The target was a DUF6950 domain-containing protein from Hyphomicrobiales.

Target sequence: MGHVMTRRAGWIGAYADLIDETRSEPFAWGRNDCAVGLCARVVEVLTGVNPASRFAGQFDDAASAYRIMRAEGFEDLADLVASILPEYDHPSEAQIGDLVAVANDTPFRHALGVCNGERIFVLTETGLGTLDRRQAVRAFKVG

Starting minibinder sequence: VSKKSKKFLKLLRQFAKAFDMSSKKERQRALAVFDKIQNHVDSVKNEELDKVFESVVNLKVKAYMSKDKEDVLRAKRELEQLADQFEKEIQ

Folding the sequences together gives this model.
């Protein structure tokens, strides 16, 4: 049940609206971060299900977010996502609105982003940015 | 001074030395040290070590997100100061 979602009718317009909203919102752990703020909200807009709803408001900095990941039994954020969403065999299979992971040297091992064609959206301390989709090393199906 | 606190301090200083993200090899080495710190904190279950570890995680993520070289150097100095403060507390 938690791994099977279906995209709503009209999701493209709702997705575009969310991306526009995210561009103007300041970064905040537990509210507007790469997991709860961007990625979980994209999944919710597309499918009606927020896969991170039980974590919302439960952390307010990187350390408390990391503790939640470890309490869930994961040492890598991408593995946590893989436990919730189906993973593609290759990240090039990601479609607009699917989640992706970009490797980094933080304790989370990855940052999450949203595929938008040739670019992926990533949320940074300075707001919503993009990376080339070829930087994605893992990808997850949303709906 | 307990052996567990001395080990934590040693690992903390090792992480601070490897904090710069100048090469893939150095970044992988830093993450390996971070893993050792995490495993040590998990095994000792000490509130003071937990609080220091929280600061370590926050500094590392802050440095990564800034992408500015000066911010990374400032985070490294803050980590070194954290180690110095911890060392004074355990004497």
């Amino acid at each position: 049940m938690g791994h099977v979602m279906t995209r709503r009718a009209g999701w493209i317009g709702a997705y575009a609206d969310l991306i526009d909203e995210t561009r103007s919102e300041p970064f905040a752990w537990g509210r507007n971060d790469c997991a709860v703020g961007l990625c979980a909200r994209v999944v919710e807009v597309l499918t009606g299900v927020n896969p991170a709803s039980r974590f919302a408001g439960q952390f307010d900095d990187a350390a408390s977010a990391y503790r939640i990941m470890r309490a869930e039994g994961f040492e890598d954020l991408a593995d946590l996502v893989a436990s919730i969403l189906p993973e593609y065999d290759h990240p090039s299979e990601a479609q607009i609105g699917d989640l992706v992971a970009v490797a980094n040297d933080t304790p989370f091992r990855h940052a999450l982003g949203v595929c938008n064609g040739e670019r992926i959206f990533v949320l940074t301390e300075t707001g919503l940015g993009t990376l080339d989709r070829r930087q994605a090393v893992r990808a997850f199906k949303v709906g | 001074v307990s052996k567990k606190s001395k080990k934590f301090l040693k690992l903390l200083r090792q992480f601070a030395k490897a904090f710069d993200m100048s090469s893939k090899k150095e970044r992988q080495r830093a993450l390996a040290v971070f893993d050792k710190i995490q495993n040590h904190v998990d095994s000792v279950k000490n509130e003071e070590l937990d609080k220091v570890f929280e600061s370590v995680v926050n500094l590392k993520v802050k440095a990564y997100m800034s992408k500015d070289k000066e911010d990374v150097l400032r985070a490294k100095r803050e980590l070194e100061q954290l180690a110095d403060q911890f060392e004074k507390e355990i004497q």

All structures were computed rather than measured, so every effect on binding is a prediction.

## Mutant 1

With binder valine 57 changed to isoleucine, asparagine 58 to lysine and serine 66 to asparagine, predicted affinity fell sharply. In the parent, here the starting design, Val57 lay against target Ala62, Ala63 and Tyr66, while Asn58 hydrogen-bonded to target Asp61 and the backbone of Ala62 and Ala63. Binder Ser66 only grazed the target. The mutant could not be placed reliably, leaving the cause unresolved, and the parent was kept.

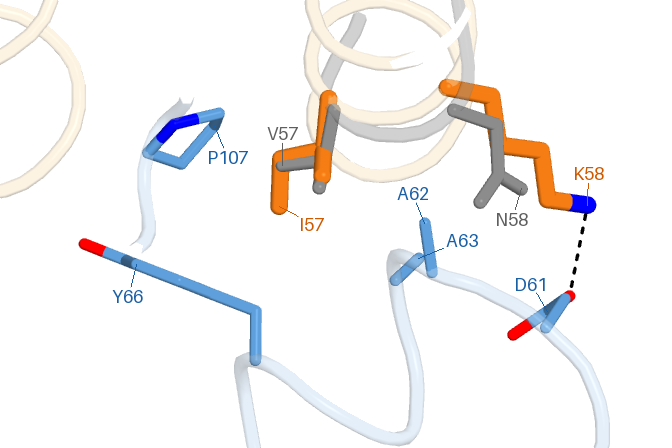
Valine 57 to isoleucine and asparagine 58 to lysine, with old side chains gray, new ones orange, and target Asp61, Ala62, Ala63 and Tyr66 blue. In every panel, a dashed line is a polar contact in that particular model; a bond that most other predictions lack is treated as absent in the text.

## Mutant 2

Changing binder phenylalanine 53 to methionine lowered predicted binding. Phe53, on helix 3, had rested against target Tyr66, and a flexible methionine may have been a poor replacement for that aromatic contact. No dependable model of the complex emerged, and the substitution was dropped.

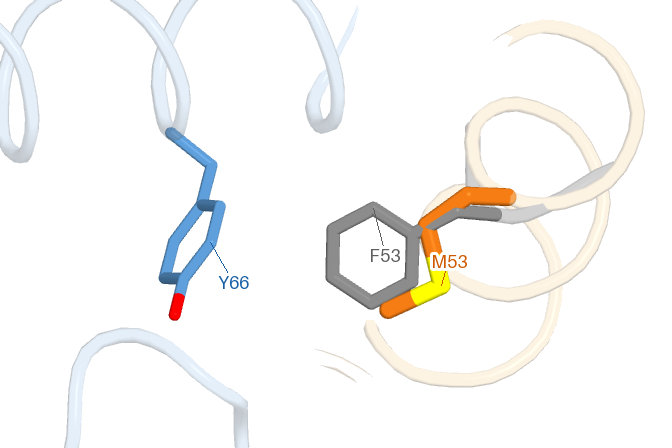
Phenylalanine 53 to methionine, overlaid on the parent's pose beside target Tyr66.

## Mutant 3

Following substitution of binder glutamate 54 to aspartate, predicted affinity increased relative to the parent. This helix 3 residue kept its salt bridge to target Arg67 and its contact with Ala63, but no longer packed against the arginine. Being one methylene shorter, aspartate may have held the charge in place with less flexibility.

Elsewhere, binder Arg27 gained a salt bridge to target Asp105, binder Met65 shifted from target Phe27 to Trp29, and binder Gln38 lost its hydrogen bond to target Arg70. This mutant became the parent.

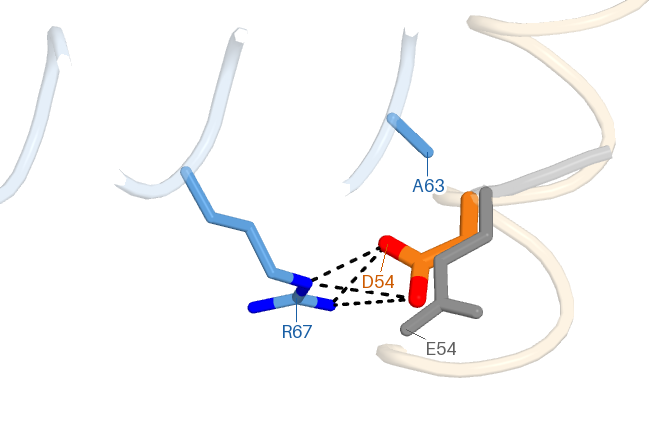
Glutamate 54 to aspartate, with target Ala63 and Arg67.

## Mutant 4

Once binder leucine 31 was changed to proline, aspartate 54 to alanine and asparagine 58 to aspartate, the binder was predicted to bind much more loosely. Its placement was uncertain, and each substitution was a plausible cause. Proline could have distorted helix 2 where Leu31 met target Asp105 and Arg109, alanine removed the charge paired with target Arg67, and the new aspartate could have repelled target Asp61. None was kept.

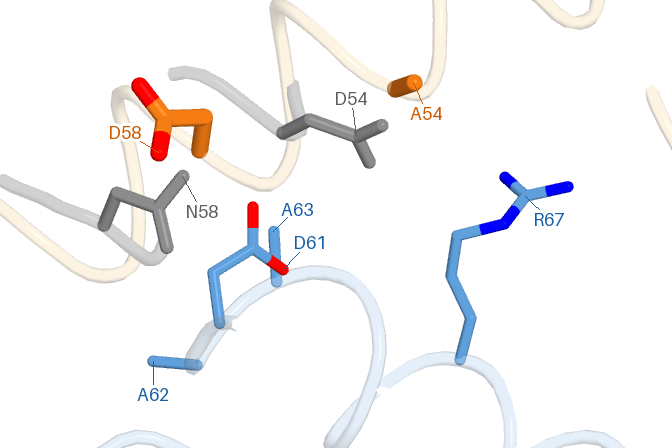
Asparagine 58 to aspartate and aspartate 54 to alanine, with target Asp61, Ala62, Ala63 and Arg67.

## Mutant 5

Under the binder substitutions asparagine 58 to histidine and methionine 65 to valine, computed affinity dropped steeply. Histidine may not have fitted the hydrogen bonds that Asn58 made around target Asp61, and valine may have been too short to reach target Trp29 and Glu125. No reliable complex was available to test either explanation, and the parent stood.

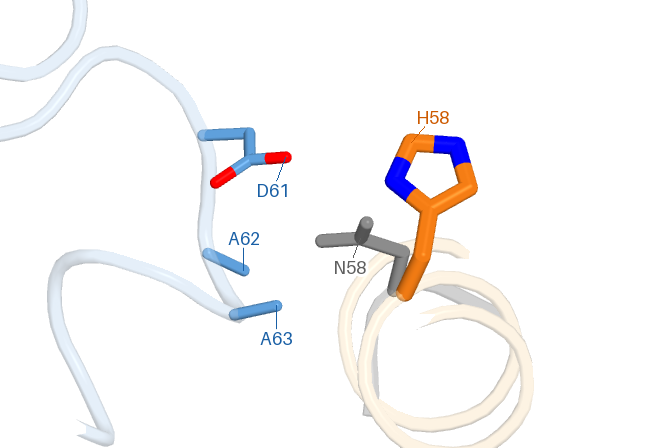
Asparagine 58 to histidine, overlaid on the parent's pose near target Asp61, Ala62 and Ala63.

## Mutant 6

Changing binder aspartate 54 to leucine greatly lowered predicted binding. Leucine still touched target Ala63 but could not form the salt bridge to Arg67, which paired with binder Asp50 instead. Binder Val57 also lost contact with target Ala62, and binder Met65 with target Trp29. The replacement salt bridge apparently did not compensate for the one at position 54, and aspartate was retained.

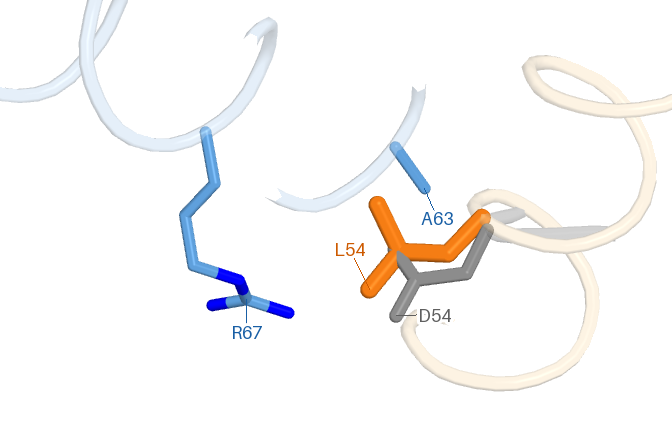
Aspartate 54 to leucine, with target Ala63 and Arg67.

## Mutant 7

After binder valine 61 was changed to arginine and methionine 65 to valine, modelled affinity decreased markedly from that of the parent. Val61, on helix 3, had occupied a nonpolar patch formed by target Trp29, Ala62 and Pro107, probably a poor setting for a long, charged side chain. The mutant had no well-defined binding mode, and shortening residue 65 may also have contributed. Both substitutions were discarded.

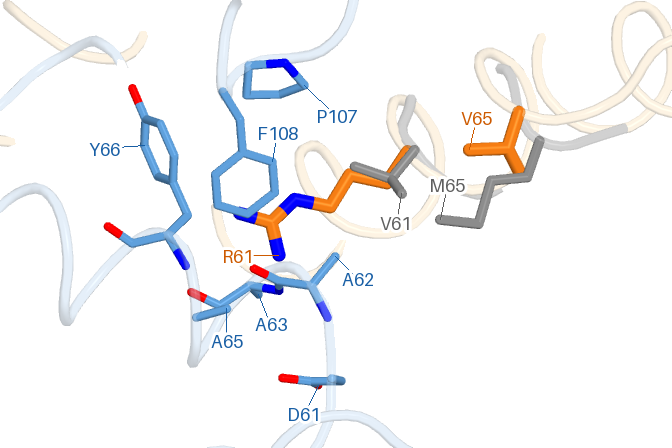
Valine 61 to arginine and methionine 65 to valine, overlaid on the parent's pose near target Ala62, Tyr66, Pro107 and Phe108.

## Mutant 8

Once methionine 65 was changed to glutamine, the binder was expected to bind about as before. At the end of helix 3, glutamine preserved the contact with target Glu125 but lost the one with Trp29, suggesting that the latter contributed little from this position. The parent was kept.

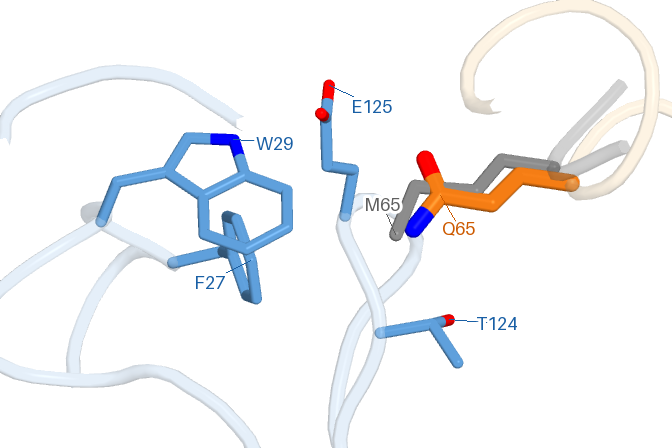
Methionine 65 to glutamine, with target Phe27, Trp29, Thr124 and Glu125.

## Mutant 9

With binder phenylalanine 34 changed to histidine, asparagine 58 to valine and tyrosine 64 to glutamine, predicted affinity went down sharply. In the parent, Phe34 lay against target Tyr66 and Pro107, and Tyr64 against target Asn104 and Thr106. Both rings gave way to smaller polar groups, while valine lacked the hydrogen-bonding amide of Asn58. The mutant could not be positioned with confidence and was set aside, with no single cause identified.

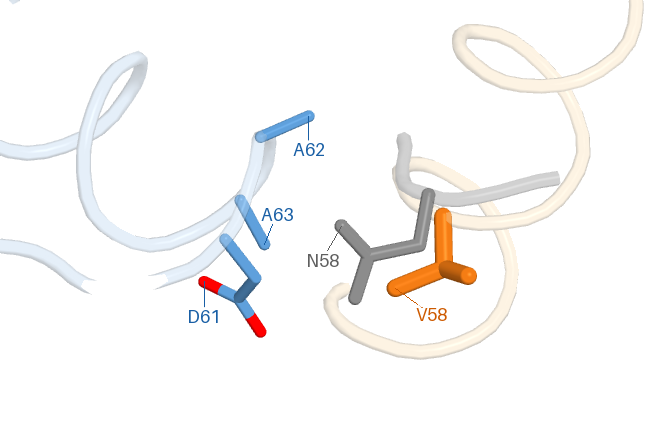
Asparagine 58 to valine, overlaid on the parent's pose near target Asp61, Ala62 and Ala63.

## Mutant 10

Introducing the binder substitutions asparagine 39 to tryptophan, aspartate 54 to methionine and methionine 65 to histidine strongly reduced computed binding. Asn39 had only brushed target Arg70, whereas Asp54 had paired with target Arg67 and Met65 had met target Trp29 and Glu125. Loss of the acid was a plausible contributor, but the modelled complex was too uncertain to show this. The parent remained.

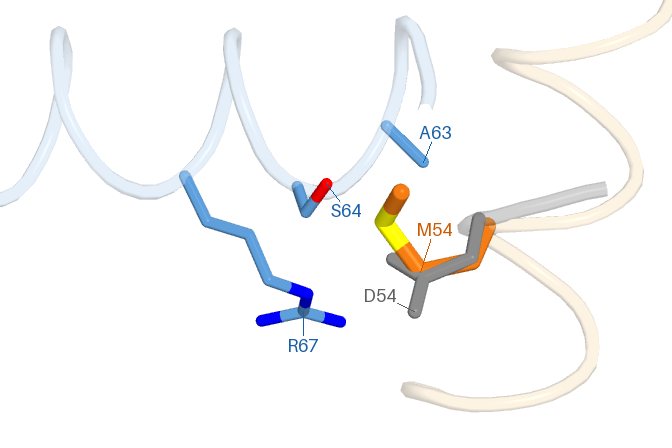
Aspartate 54 to methionine, overlaid on the parent's pose near target Ala63, Ser64 and Arg67.

## Mutant 11

Following the binder substitutions arginine 27 to tyrosine, aspartate 35 to glutamate and valine 57 to phenylalanine, predicted affinity fell far below the parent's. Residue 27 exchanged its salt bridge with target Asp105 for a hydrogen bond to that residue's backbone, and residue 35 lost its salt bridge to target Arg109.

Binder Phe57 kept the valine's contacts and also reached target Pro107, but binder Phe34 lost target Tyr66 and Pro107, and binder Gln38 lost target Arg70. The new ring may have crowded helix 2 away, although it was not tested alone. The mutant was dropped.

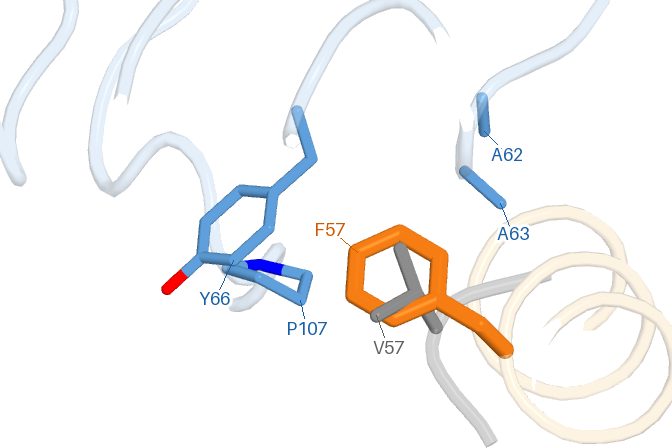
Valine 57 to phenylalanine, with target Ala62, Ala63, Tyr66 and Pro107.

## Mutant 12

Once asparagine 58 was changed to serine, the binder was predicted to bind more loosely. Serine made only marginal contact with target Ala63, and the hydrogen bonds to target Asp61 and the backbone of Ala62 and Ala63 disappeared. Binder Val57 and Met65 also lost target Ala62 and Trp29, respectively. A short hydroxyl apparently could not replace an amide that engaged both an acidic side chain and the start of a target helix. Asparagine was retained.

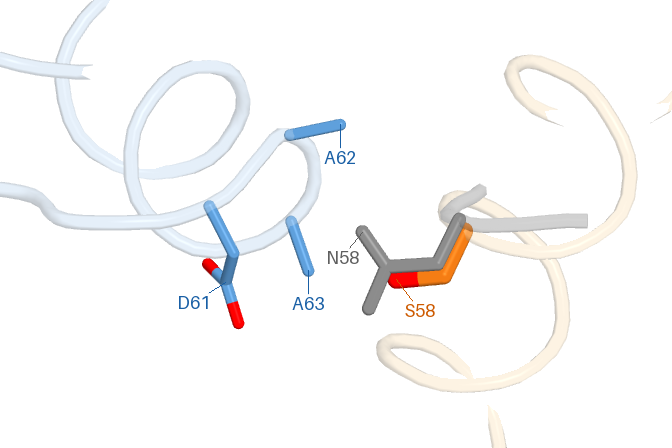
Asparagine 58 to serine, with target Asp61, Ala62 and Ala63.

## Mutant 13

Under the binder substitution aspartate 54 to glutamine, modelled affinity dropped steeply. Glutamine could offer hydrogen bonds but no negative charge to target Arg67. Although no trustworthy complex was obtained, this result and that for leucine suggested that the position needed an acid, with polarity alone being insufficient. The parent was kept.

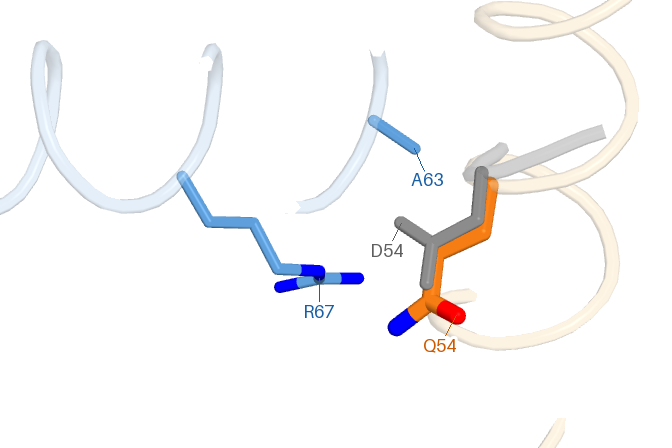
Aspartate 54 to glutamine, overlaid on the parent's pose near target Ala63 and Arg67.

## Mutant 14

Changing binder leucine 31 to phenylalanine left predicted binding essentially intact. The ring maintained contact with target Asp105 and Arg109 and extended to Thr106. This helix 2 site seemed to have room for a larger hydrophobic residue without benefiting from it, and leucine stayed.

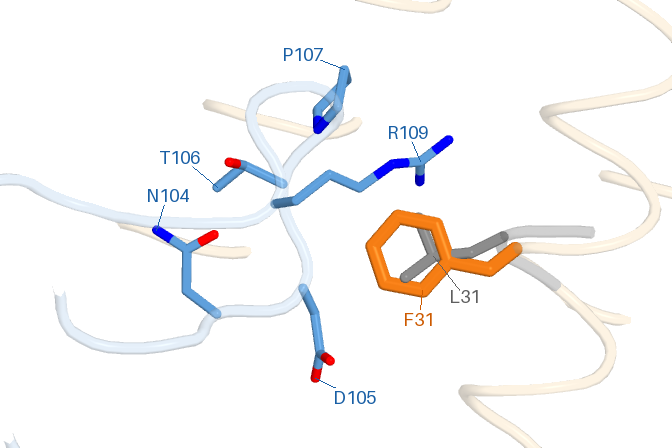
Leucine 31 to phenylalanine, with target Asp105, Thr106 and Arg109.

## Mutant 15

After binder aspartate 54 was changed to alanine, valine 57 to arginine and lysine 60 to arginine, computed affinity decreased greatly relative to the parent. Alanine removed the acid facing target Arg67, and residue 57 brought bulk and charge to a site against target Ala62, Ala63 and Tyr66. Either could have been costly, as could replacing binder Lys60, which had hydrogen-bonded to the backbone of target Asp105 and touched Pro107. The mutant lacked a reliable placement and was discarded.

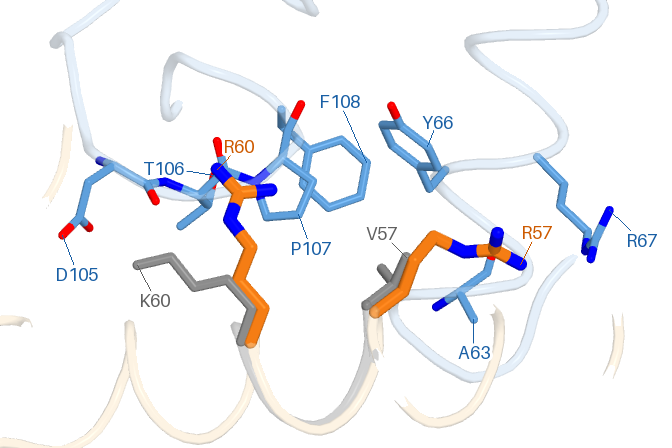
Valine 57 to arginine and lysine 60 to arginine, overlaid on the parent's pose near target Ala63, Tyr66, Asp105 and Pro107.

## Mutant 16

Once leucine 31 was changed to glutamate, phenylalanine 34 to leucine and valine 61 to alanine, the binder was expected to bind far more loosely. All three original residues had contacted the target loop spanning Asp105 to Arg109. Glutamate may have repelled target Asp105, and the smaller side chains may have left gaps around target Pro107, but the mutant's position was too uncertain to tell. The parent stood.

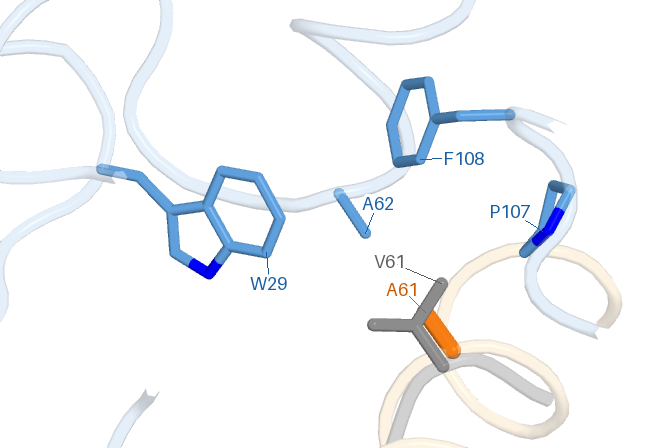
Valine 61 to alanine, with target Trp29, Ala62, Pro107 and Phe108.

## Mutant 17

With binder phenylalanine 19 changed to lysine, arginine 27 to alanine and arginine 74 to lysine, predicted affinity went up. Ala27 still touched target Asp105, though the salt bridge was gone. Binder residues 19, in a loop, and 74, on helix 4, made no persistent target contact before or after.

Binder Gln38 regained its hydrogen bond to target Arg70, and binder Met65 its contact with target Phe27. Contacts at the substituted sites did not explain the gain, and all three substitutions passed together into the new parent.

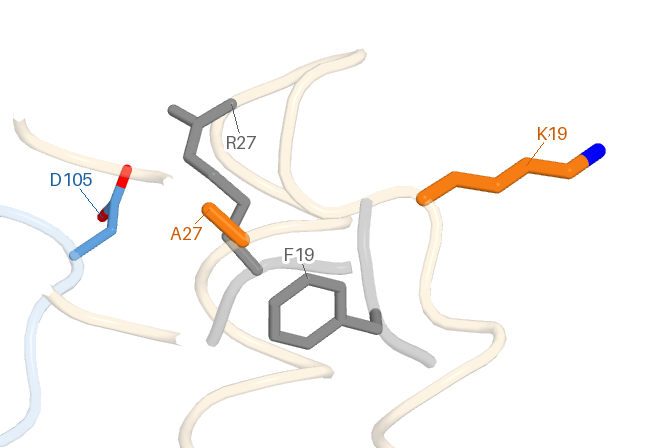
Arginine 27 to alanine and phenylalanine 19 to lysine, with target Asp105.

## Mutant 18

Changing binder serine 23 to threonine and aspartate 50 to glutamate raised predicted binding. Loop residue 23 still had no stable target contact, and residue 50, on helix 3, kept a backbone hydrogen bond to target Arg67. Binder Lys24 gained a salt bridge to target Asp105, which may have accounted for the improvement, although neither substitution was tested alone. Both were carried forward.

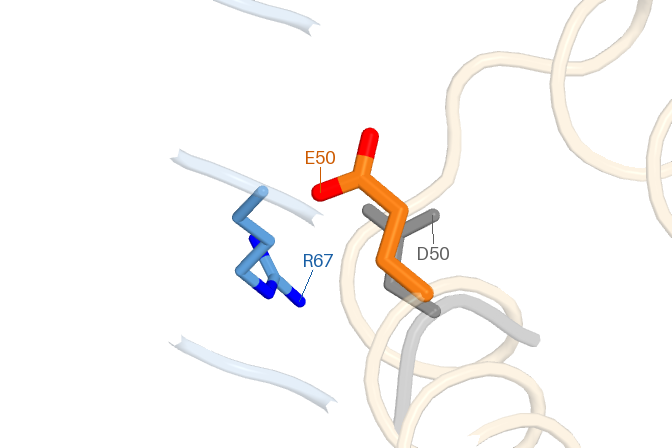
Aspartate 50 to glutamate, with target Arg67.

## Final design and predicted preferences

Mutant 18 was the best design overall, with predicted binding far better than at the start. It carried Lys19, Thr23, Ala27, Glu50, Asp54 and Lys74, and its interface was modelled with confidence.

Final sequence: VSKKSKKFLKLLRQFAKAKDMSTKKEAQRALAVFDKIQNHVDSVKNEELEKVFDSVVNLKVKAYMSKDKEDVLKAKRELEQLADQFEKEIQ

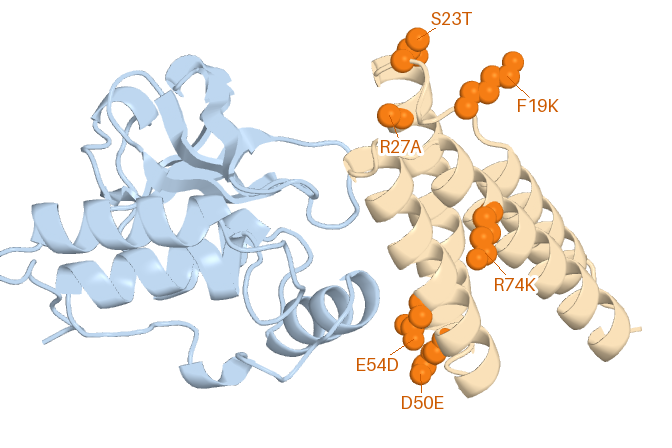
The final complex, with the target pale blue, the binder pale orange and side chains that differ from the start as orange spheres.

The predictions favored an interface carried by binder helices 2 and 3. Single substitutions gave the clearest preferences: an acid at position 54, preferably aspartate, for target Arg67; asparagine at 58 for target Asp61 and the adjoining backbone; and phenylalanine over methionine at 53 for target Tyr66. Binder position 31 tolerated phenylalanine, and 65 tolerated glutamine.

Combined substitutions pointed, less firmly, to compact valines at binder positions 57 and 61 and aromatic rings at 34 and 64. Around them, binder Lys24, Asp35 and Asp42 formed salt bridges with target Asp105, Arg109 and Arg70, respectively, and binder Gln38 and Lys60 supplied hydrogen bonds, though none of these was tested alone. The predictions argued against neutralizing binder position 54 or replacing Asn58 and, more tentatively, against bulky or charged residues at 57 and 61 and proline or an acid at 31.